Reading the interface of a minibinder against a yeast putative peptidase

The most distinctive residue in this site is a glutamate that sits midway along a target helix, with polar side chains on one side of it and a small, largely nonpolar patch on the other. It belongs to a putative peptidase domain-containing protein from Saccharomycetales, and facing it is a 63-residue minibinder. All structures and binding outcomes here come from computation, and none has been measured.

Target sequence: MRTSTFTAILSVLTSGVFASPISFQPLEVKATNVSTAVSIEGITDSYLETWDDFTYPSIENCNATQVKMINKYYQDLLEVASVARAHLISEGVDEAFEHWFGENGNPLTVLGVIDNIVQGDKSGVLYRCDDIEGTCASHPTTYPGYHRVNASQETVLCDLFFTSKKPLEDMCVIGNITTVKPKKFAGIDLFHRFLHIESISKGFVAEYVEDMDQLVDYAEHNSSYAVINTDNILYYIAESYALELTPGGCLGDYPGN

Starting binder: MWTKEEAEKKKKVQLAILAQRIKSLQKAYGDASEDMKDVFQDKYDYVVDTYSKRLEEIEKILQ

This is the structural model for those sequences.
């Protein structure tokens, strides 16, 4: 009666070795393949290697559960931004870029926005969970958070953020990009909130339009506005992430050409 | 299913992202207070598992 138990123990032990985390990562995966991966198009390895250190906002007046959730979702922000940057460097002005920015959009503008979000100076930038202006209480079912006009580096995260937003893992699972707004994913919502912080966005980015037909119209007719419109940028980072996640991505029914 | 040409590009993109994410998460884990270390460990485990599985699928296409 010991043979099946012995076999099961061996299977578990071998599986557990491959599931081991940080200290067992093969250096050859990191060192060898990263160096060779970026040479194909004459683009230097420096663009893919320049993101050695990310910057983080302060977190204040949040309970322990909220602090853990914000840290978890900030890692989703860093992942979706890292993927979008790598996709943009690798593919340039591709179909996904054209969907949200048009063929005449400047890809260096988009690259600069992404870099400012993940590496910009966050001294004085703050996420807070206390509803200091009462706006969460006034809009308990509609406001996941708000930007403070008179404290321009501060973002209030409402209870609705913690109860309604989804992890990045749910992308392509809970619906297509054109039916599930990118801000439904907590990490992309946090990315969006940085676009409202002038010290991060450098005063270039604004929320000019937010309806899908307006976003598509910007991509087709106003590329110079599309690359600096918040929601066009969010749809691009969502689509580029989905294209790296699975063949064909999960765009859905794109209403433009 | 990616084509072989797409898979070559995806391999390079996935490896670059994995390298960046590992380095960043190792630093965040090292800097984290004890009560936050599990958040970064859990994300690290997810990233390694997910990207390793995807790279294995890509390598099958490239054979």
């Amino acid at each position: 009666m010991r043979t099946s138990t012995f076999t099961a123990i061996l299977s578990v032990l071998t599986s557990g070795v491959f599931a081991s985390p940080i200290s067992f990562q093969p250096l050859e995966v990191k060192a060898t393949n990263v160096s060779t991966a970026v040479s194909i198009e004459g683009i230097t390895d420096s663009y893919l290697e320049t993101w050695d250190d990310f910057t983080y906002p302060s977190i204040e007046n949040c309970n322990a559960t909220q602090v853990k959730m914000i840290n978890k979702y900030y890692q989703d922000l860093l992942e979706v931004a890292s993927v979008a940057r790598a996709h943009l460097i690798s593919e340039g002005v591709d179909e996904a870029f054209e969907h949200w920015f048009g063929e005449n959009g400047n890809p260096l503008t988009v690259l600069g926005v992404i870099d400012n979000i993940v590496q910009g100076d966050k001294s004085g930038v703050l996420y807070r969970c206390d509803d200091i202006e009462g706006t969460c209480a006034s809009h308990p079912t509609t406001y996941p958070g708000y930007h403070r006009v008179n404290a321009s580096q501060e973002t209030v995260l409402c209870d609705l953020f913690f109860t309604s937003k989804k992890p990045l893992e749910d992308m392509c699972v809970i619906g297509n990009i054109t039916t599930v707004k990118p801000k439904k994913f907590a990490g992309i919502d946090l990315f969006h909130r940085f676009l409202h912080i002038e010290s991060i966005s450098k005063g270039f980015v604004a929320e000019y339009v937010e309806d899908m037909d307006q976003l598509v119209d910007y991509a087709e007719h106003n590329s110079s506005y599309a690359v600096i419109n918040t929601d066009n940028i969010l749809y691009y980072i969502a689509e580029s992430y989905a294209l790296e996640l699975t063949p064909g991505g999960c765009l859905g029914d794109y209403p433009g050409n | 299913m990616w084509t072989k040409e797409e898979a070559e590009k995806k391999k390079k993109v996935q490896l670059a992202i994995l390298a960046q994410r590992i380095k960043s998460l190792q630093k965040a884990y090292g800097d984290a207070s004890e009560d936050m270390k599990d958040v970064f460990q859990d994300k690290y485990d997810y990233v390694v598992d997910t990207y390793s599985k995807r790279l294995e699928e890509i390598e099958k296409i490239l054979q």

That glutamate is target E79. In the starting model, binder helix 1 runs past target E244, A86, V83, E79, W51 and F54. Binder helix 2 lies along the target helix from V67 to E79, while binder W2, in the N-terminal loop, rests against target T246 and P247. Every mutation below is in the binder and is made on the template, meaning the best design up to that point.

1. Once Y51K is introduced, the design is predicted to become a much weaker binder. Y51, on helix 2, lies against target E79 and hydrogen bonds to it. Lysine offers a salt bridge instead, but the binder shifts, parting its W2 from target T246 and its R54 from target L245. A complementary charge is apparently no substitute for the ring and its hydroxyl. The starting design stays as the template.

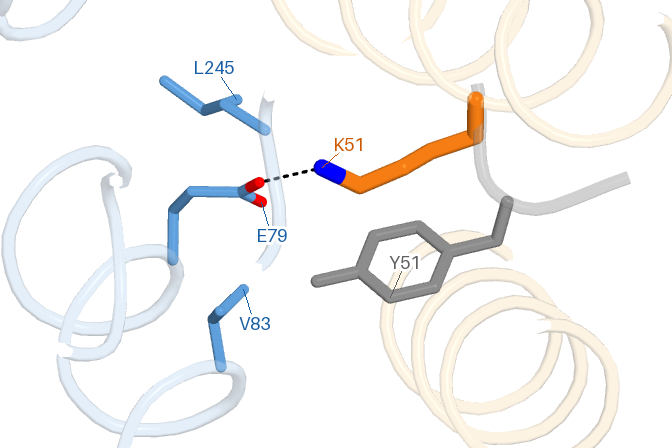
Y51K beside target E79, V83 and L245, with the old side chain in gray, the new one in orange and target residues in blue. Here and below, any dashes link polar atoms that lie close in one sampled model; a bond that most other predictions lack is treated as absent in the text.

2. W2F leaves the design a far weaker binder in the prediction, and is dropped. Tryptophan covers target loop residues T246 and P247, whereas phenylalanine reaches only P247. A new contact between binder K27 and target D53 does not compensate. The likely reading is that this loop needs the broad face of an indole.

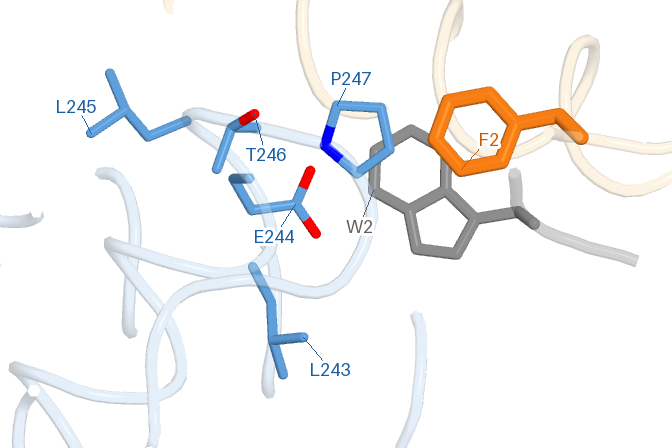
W2F and the target stretch from L243 to P247.

3. With A16V, the variant is predicted to bind more strongly than the template. A16, on helix 1, touches target L48. In the shifted complex, valine meets target I43 instead, and neighboring binder I17 picks up target S82. A little more hydrophobic bulk may seat this part of the helix better. A16V is carried forward.

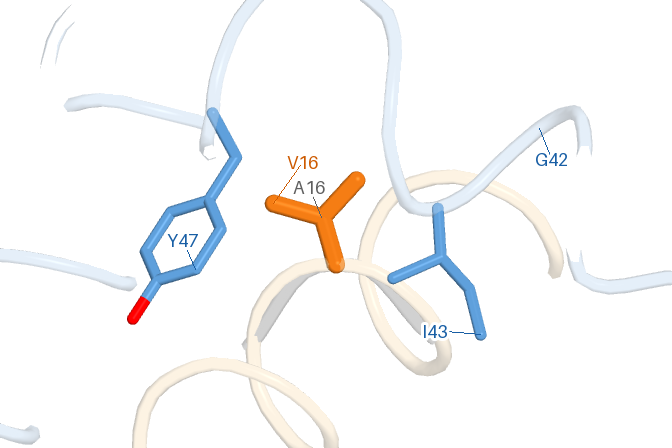
A16V near target G42, I43 and Y47, with the old binder overlaid on the new pose.

4. Under I17V/M36L, the computed affinity moves upward. On helix 1, V17 keeps target S82 and V83 but gives up A86. On helix 2, L36 sits against target V67 and K68 just as methionine does. The binder also resettles, and its K12 forms a salt bridge with target E49. More compact nonpolar side chains may fit better, though neither mutation can be credited alone. Both join the template.

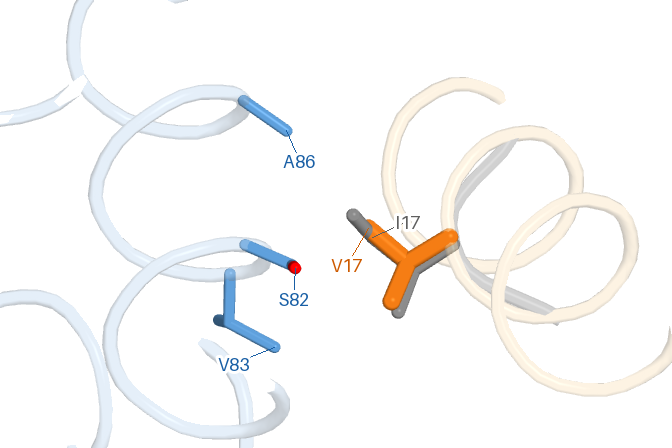
I17V against target S82, V83 and A86, with the old binder overlaid on the new pose.

5. For K23R, the predicted call is sharply reduced binding. K23, on helix 1, has no stable partner in this template, and arginine only grazes target L48, W51 and D52. Meanwhile binder K12 loses target L48 and E49, and binder V16 also loses E49. The bulkier guanidinium may unsettle the helix, but these contacts hardly explain so large a drop. The template keeps lysine.

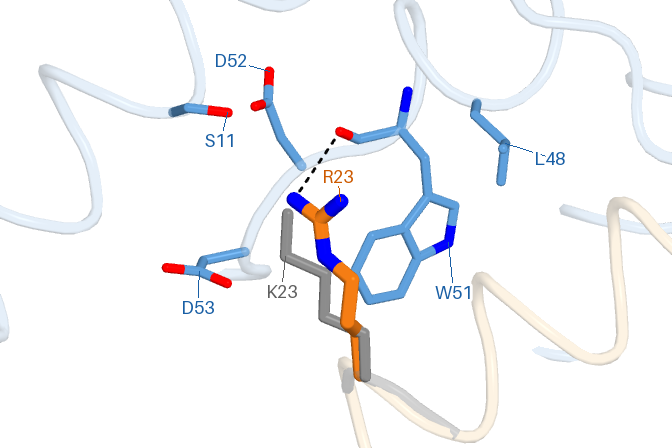
K23R near target L48, W51, D52 and D53, with the old binder overlaid on the new pose.

6. If M1Y/K23E is made, binding is expected to be comparable. The N-terminal residue just brushes target P247 as either methionine or tyrosine, and E23 is as unengaged as K23. Elsewhere, binder L15 finds target I9, while binder K12 loses its salt bridge to target E49. Neither mutated side chain does much at the interface, which fits the flat result. The pair is not kept.

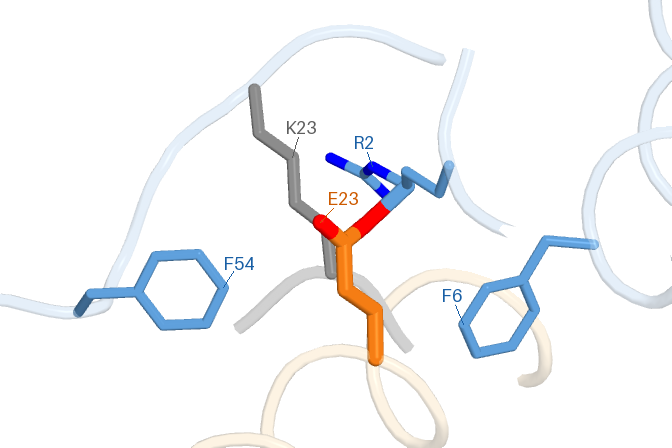
K23E with target R2, F6 and F54.

7. Once K43E is introduced, the modelled binder becomes neither tighter nor weaker. K43, on helix 2, leans on target Q75 and pairs with target D76. Glutamate keeps Q75 and pairs with target K72 instead, at the price of sitting near the like charge of D76. This target helix offers both charges, which probably makes the reversal tolerable. The template is unchanged.

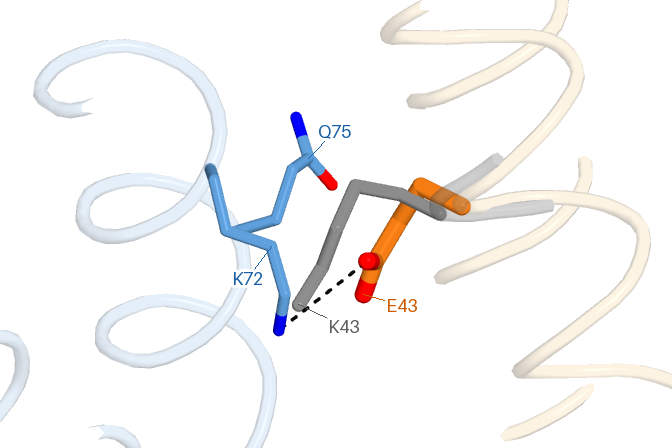
K43E beside target K72 and Q75, with the old binder overlaid on the new pose.

8. K12M leaves the design about an equally good binder, as predicted. On helix 1, K12 contacts target L48 and forms a salt bridge with E49, and methionine trades these for target I43. Binder V16 also moves from target L48 and E49 to Y47. It looks like an even exchange of an ion pair for nonpolar contact, and K12 stays.

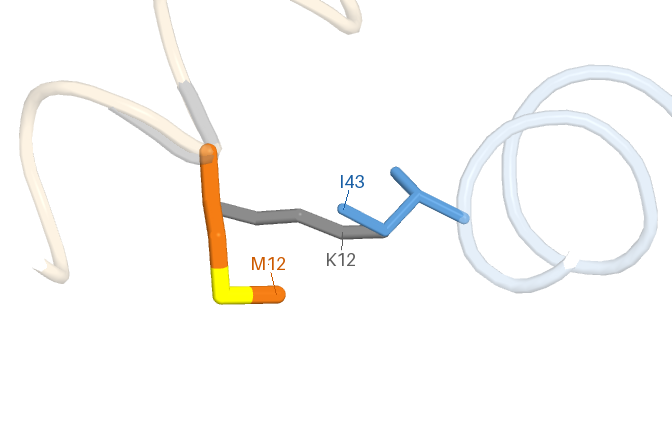
K12M next to target I43, with the old binder overlaid on the new pose.

9. With K27Q, the variant is computed to bind about as strongly as the template. K27, on helix 1, only skims target F54, while glutamine lies against that residue and hydrogen bonds to its backbone. However, binder K12 and V16 both come away from target L48, and the K12 salt bridge goes. The local gain may be cancelled by these losses. K27Q is not adopted.

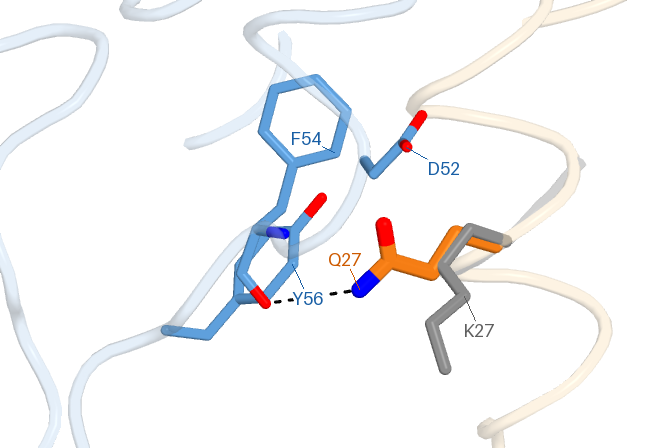
K27Q with target D52, F54 and Y56, with the old binder overlaid on the new pose.

10. Under W2F/V16K, the predicted affinity moves downward. F2 again holds target P247 but not T246, and K16 contacts target Y47 in place of valine's L48 and E49. W2F is harmful alone in variant 2, so it could account for the decline, leaving the effect of lysine at position 16 unresolved. Neither mutation is kept.

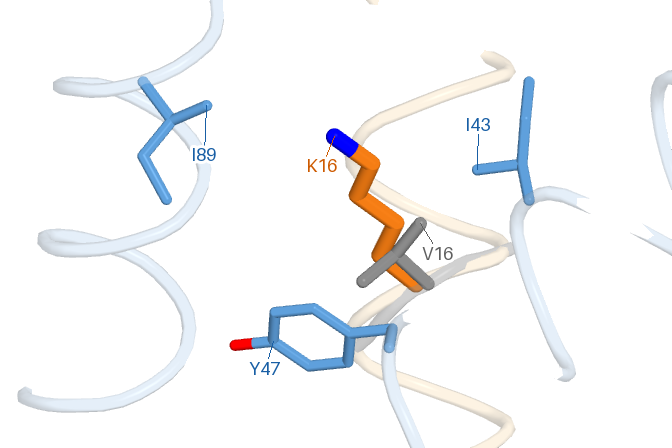
V16K among target I43, Y47 and I89, with the old binder overlaid on the new pose.

11. For W2D/L18I, the predicted call is greatly reduced binding. In the template, W2 covers target T246 and P247, and L18 on helix 1 makes only glancing contact with target I9. The variant cannot be placed reliably on the target, so there are no new contacts to interpret. Replacing the indole with a small acid is the likelier cause, although L18I is not tested separately. The template stands.

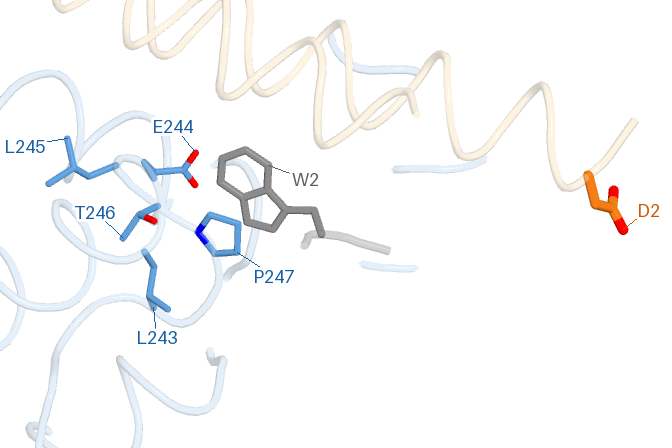
W2D beside target L243 through P247, with the variant overlaid on the earlier design's pose.

12. If R21M is made, binding is expected to be better. R21, on helix 1, looks well connected: it hydrogen bonds to the side chain and backbone of target Q75, touches L78 and forms a salt bridge with E79. Methionine simply nestles against target L78 and E79, and binder K43 now lies against E79 too. Stripping water from a guanidinium is costly, so arginine's polar bonds may not repay its burial here. R21M enters the template.

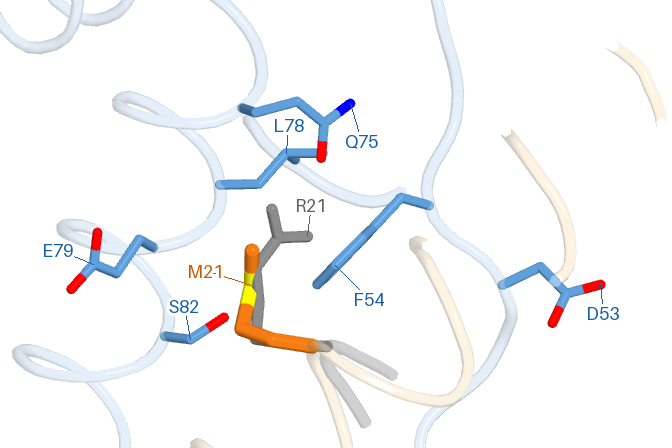
R21M surrounded by target F54, Q75, L78, E79 and S82.

13. Once W2F/Q20N is introduced, the design is predicted to become a far weaker binder. In the template, W2 spans target E244 to P247, and Q20 on helix 1 rests on target W51 and F54. In the variant, F2 lands on target W51, and N20 contacts target N106, L108 and T109. The binder has evidently left its original seat. Losing tryptophan is again a plausible cause, but Q20N may contribute. Both are discarded.

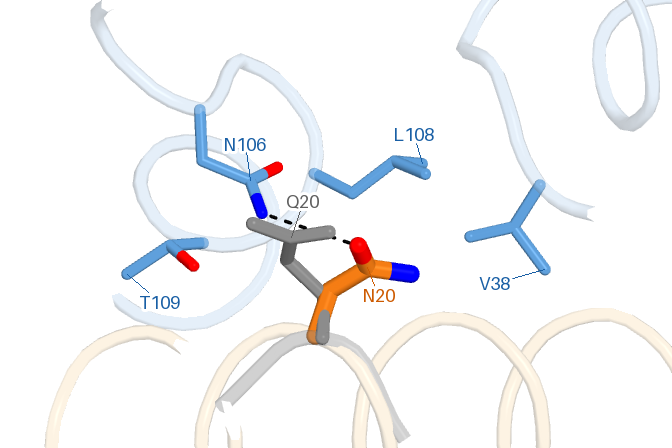
Q20N near target N106, L108 and T109, with the old binder overlaid on the new pose.

14. K12N leaves predicted binding about as good as before. In the current template K12 has no lasting target contact, and asparagine merely brushes target I40. Binder A19 takes over target L48 as binder V16 moves to target Y47. Together with K12M, this suggests that position 12 contributes little. The template does not change.

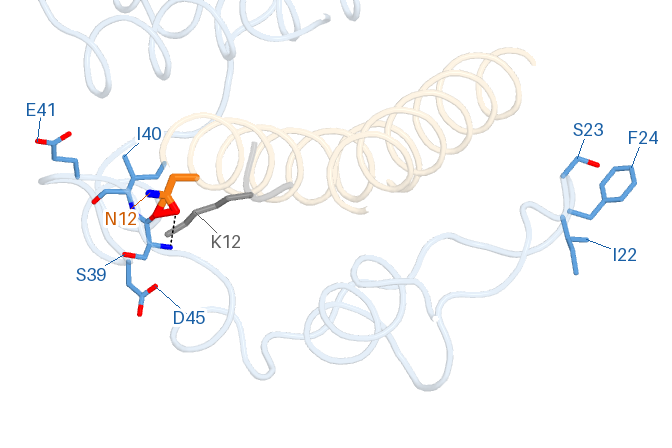
K12N with target S39, I40, E41 and D45.

15. With K43D/L55V, the variant is predicted to bind much more weakly than the template. K43 now forms salt bridges with target D76 and E79, whereas aspartate retains only the contact with target Q75. Position 55, also on helix 2, has no steady partner before or after. Binder L36 comes off target V67 and K68 as well. Since K43E is tolerated on an earlier template, charge alone is a doubtful explanation. Aspartate may be too short to reach target K72, or the β-branched V55 may weaken the helix. Neither is retained.

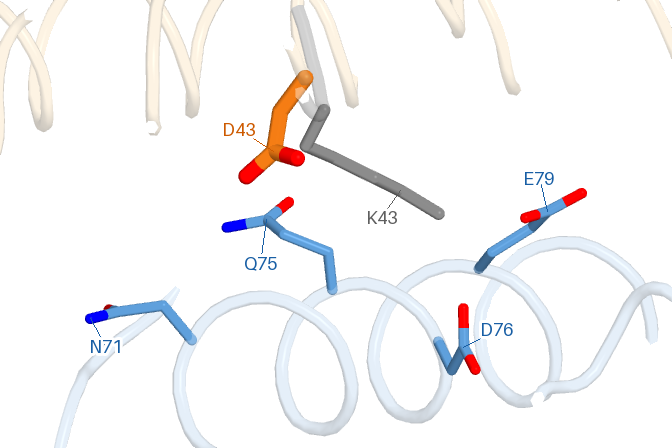
K43D facing target N71, Q75, D76 and E79.

16. Under Q20M, the computed affinity hardly moves. Methionine keeps glutamine's contact with target W51 and exchanges F54 for Y47. Binder S24 gains hydrogen bonds to target Y56 and Q75, while binder V16 loses target L48. This aromatic patch seems to accept a polar or nonpolar side chain of similar length. Q20 stays.

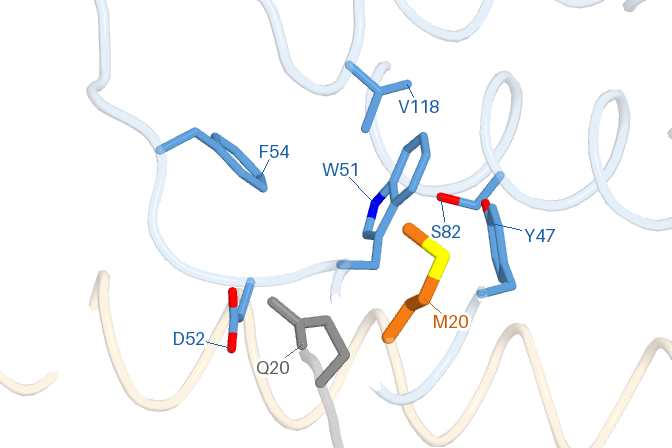
Q20M among target Y47, W51, D52 and F54.

17. For D45Y, the predicted call is essentially no effect on binding. Neither aspartate nor tyrosine at this helix 2 position holds a contact with the target, although binder M21 picks up target F54 as the pose adjusts. The ring presumably has nothing to settle against, and it is not kept.

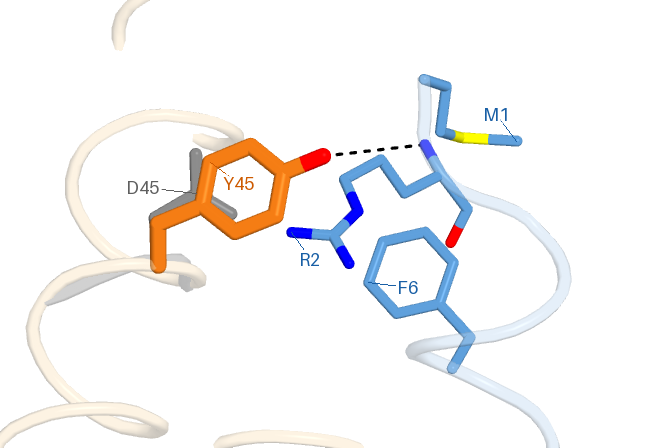
D45Y with target M1, R2 and F6.

The best design overall is variant 12, which carries A16V/I17V/R21M/M36L. It is predicted to bind far better than the start, and its interface is modelled with confidence.

Final binder: MWTKEEAEKKKKVQLVVLAQMIKSLQKAYGDASEDLKDVFQDKYDYVVDTYSKRLEEIEKILQ

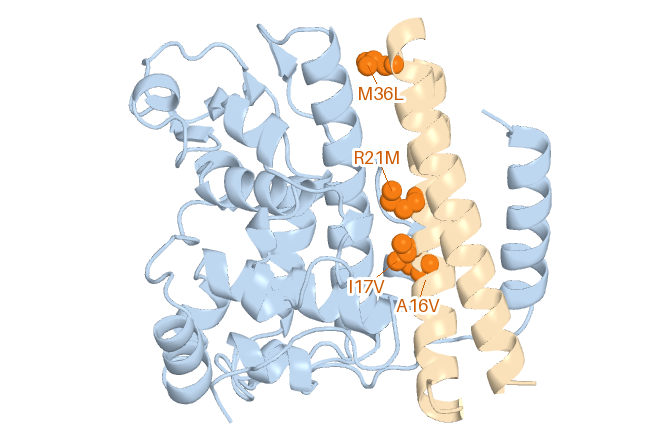
The final complex, with the target in pale blue, the binder in pale orange and the side chains that differ from the start as orange spheres.

So what does this target want? The predictions favor keeping the binder's aromatic anchors: tryptophan at position 2, across target E244 to P247, and tyrosine at 51, against target E79. Along helix 1 they favor modest hydrophobic side chains, with valine at 16 near target L48 and methionine rather than arginine at 21, over target L78 and E79. Valine at 17, on target S82 and V83, and leucine at 36, on target V67 and K68, are favored as a pair.

Polar contacts surround this core in the model. Binder K9, K10 and Q14 engage target E91 and E244, and binder D38 pairs with target K68, though none of these is tested by mutation. Position 43 appears to suit a long charged side chain that can reach a partner, and position 20 accepts glutamine or methionine. The mutations tried at binder positions 12, 27 and 45 make little predicted difference.

The predictions argue against replacing W2, against lysine at 51 or arginine at 23, and against the combination K43D/L55V. They also give little reason to chase salt bridges for their own sake: at target E79, Y51K creates one and fares far worse, while R21M gives one up and fares better.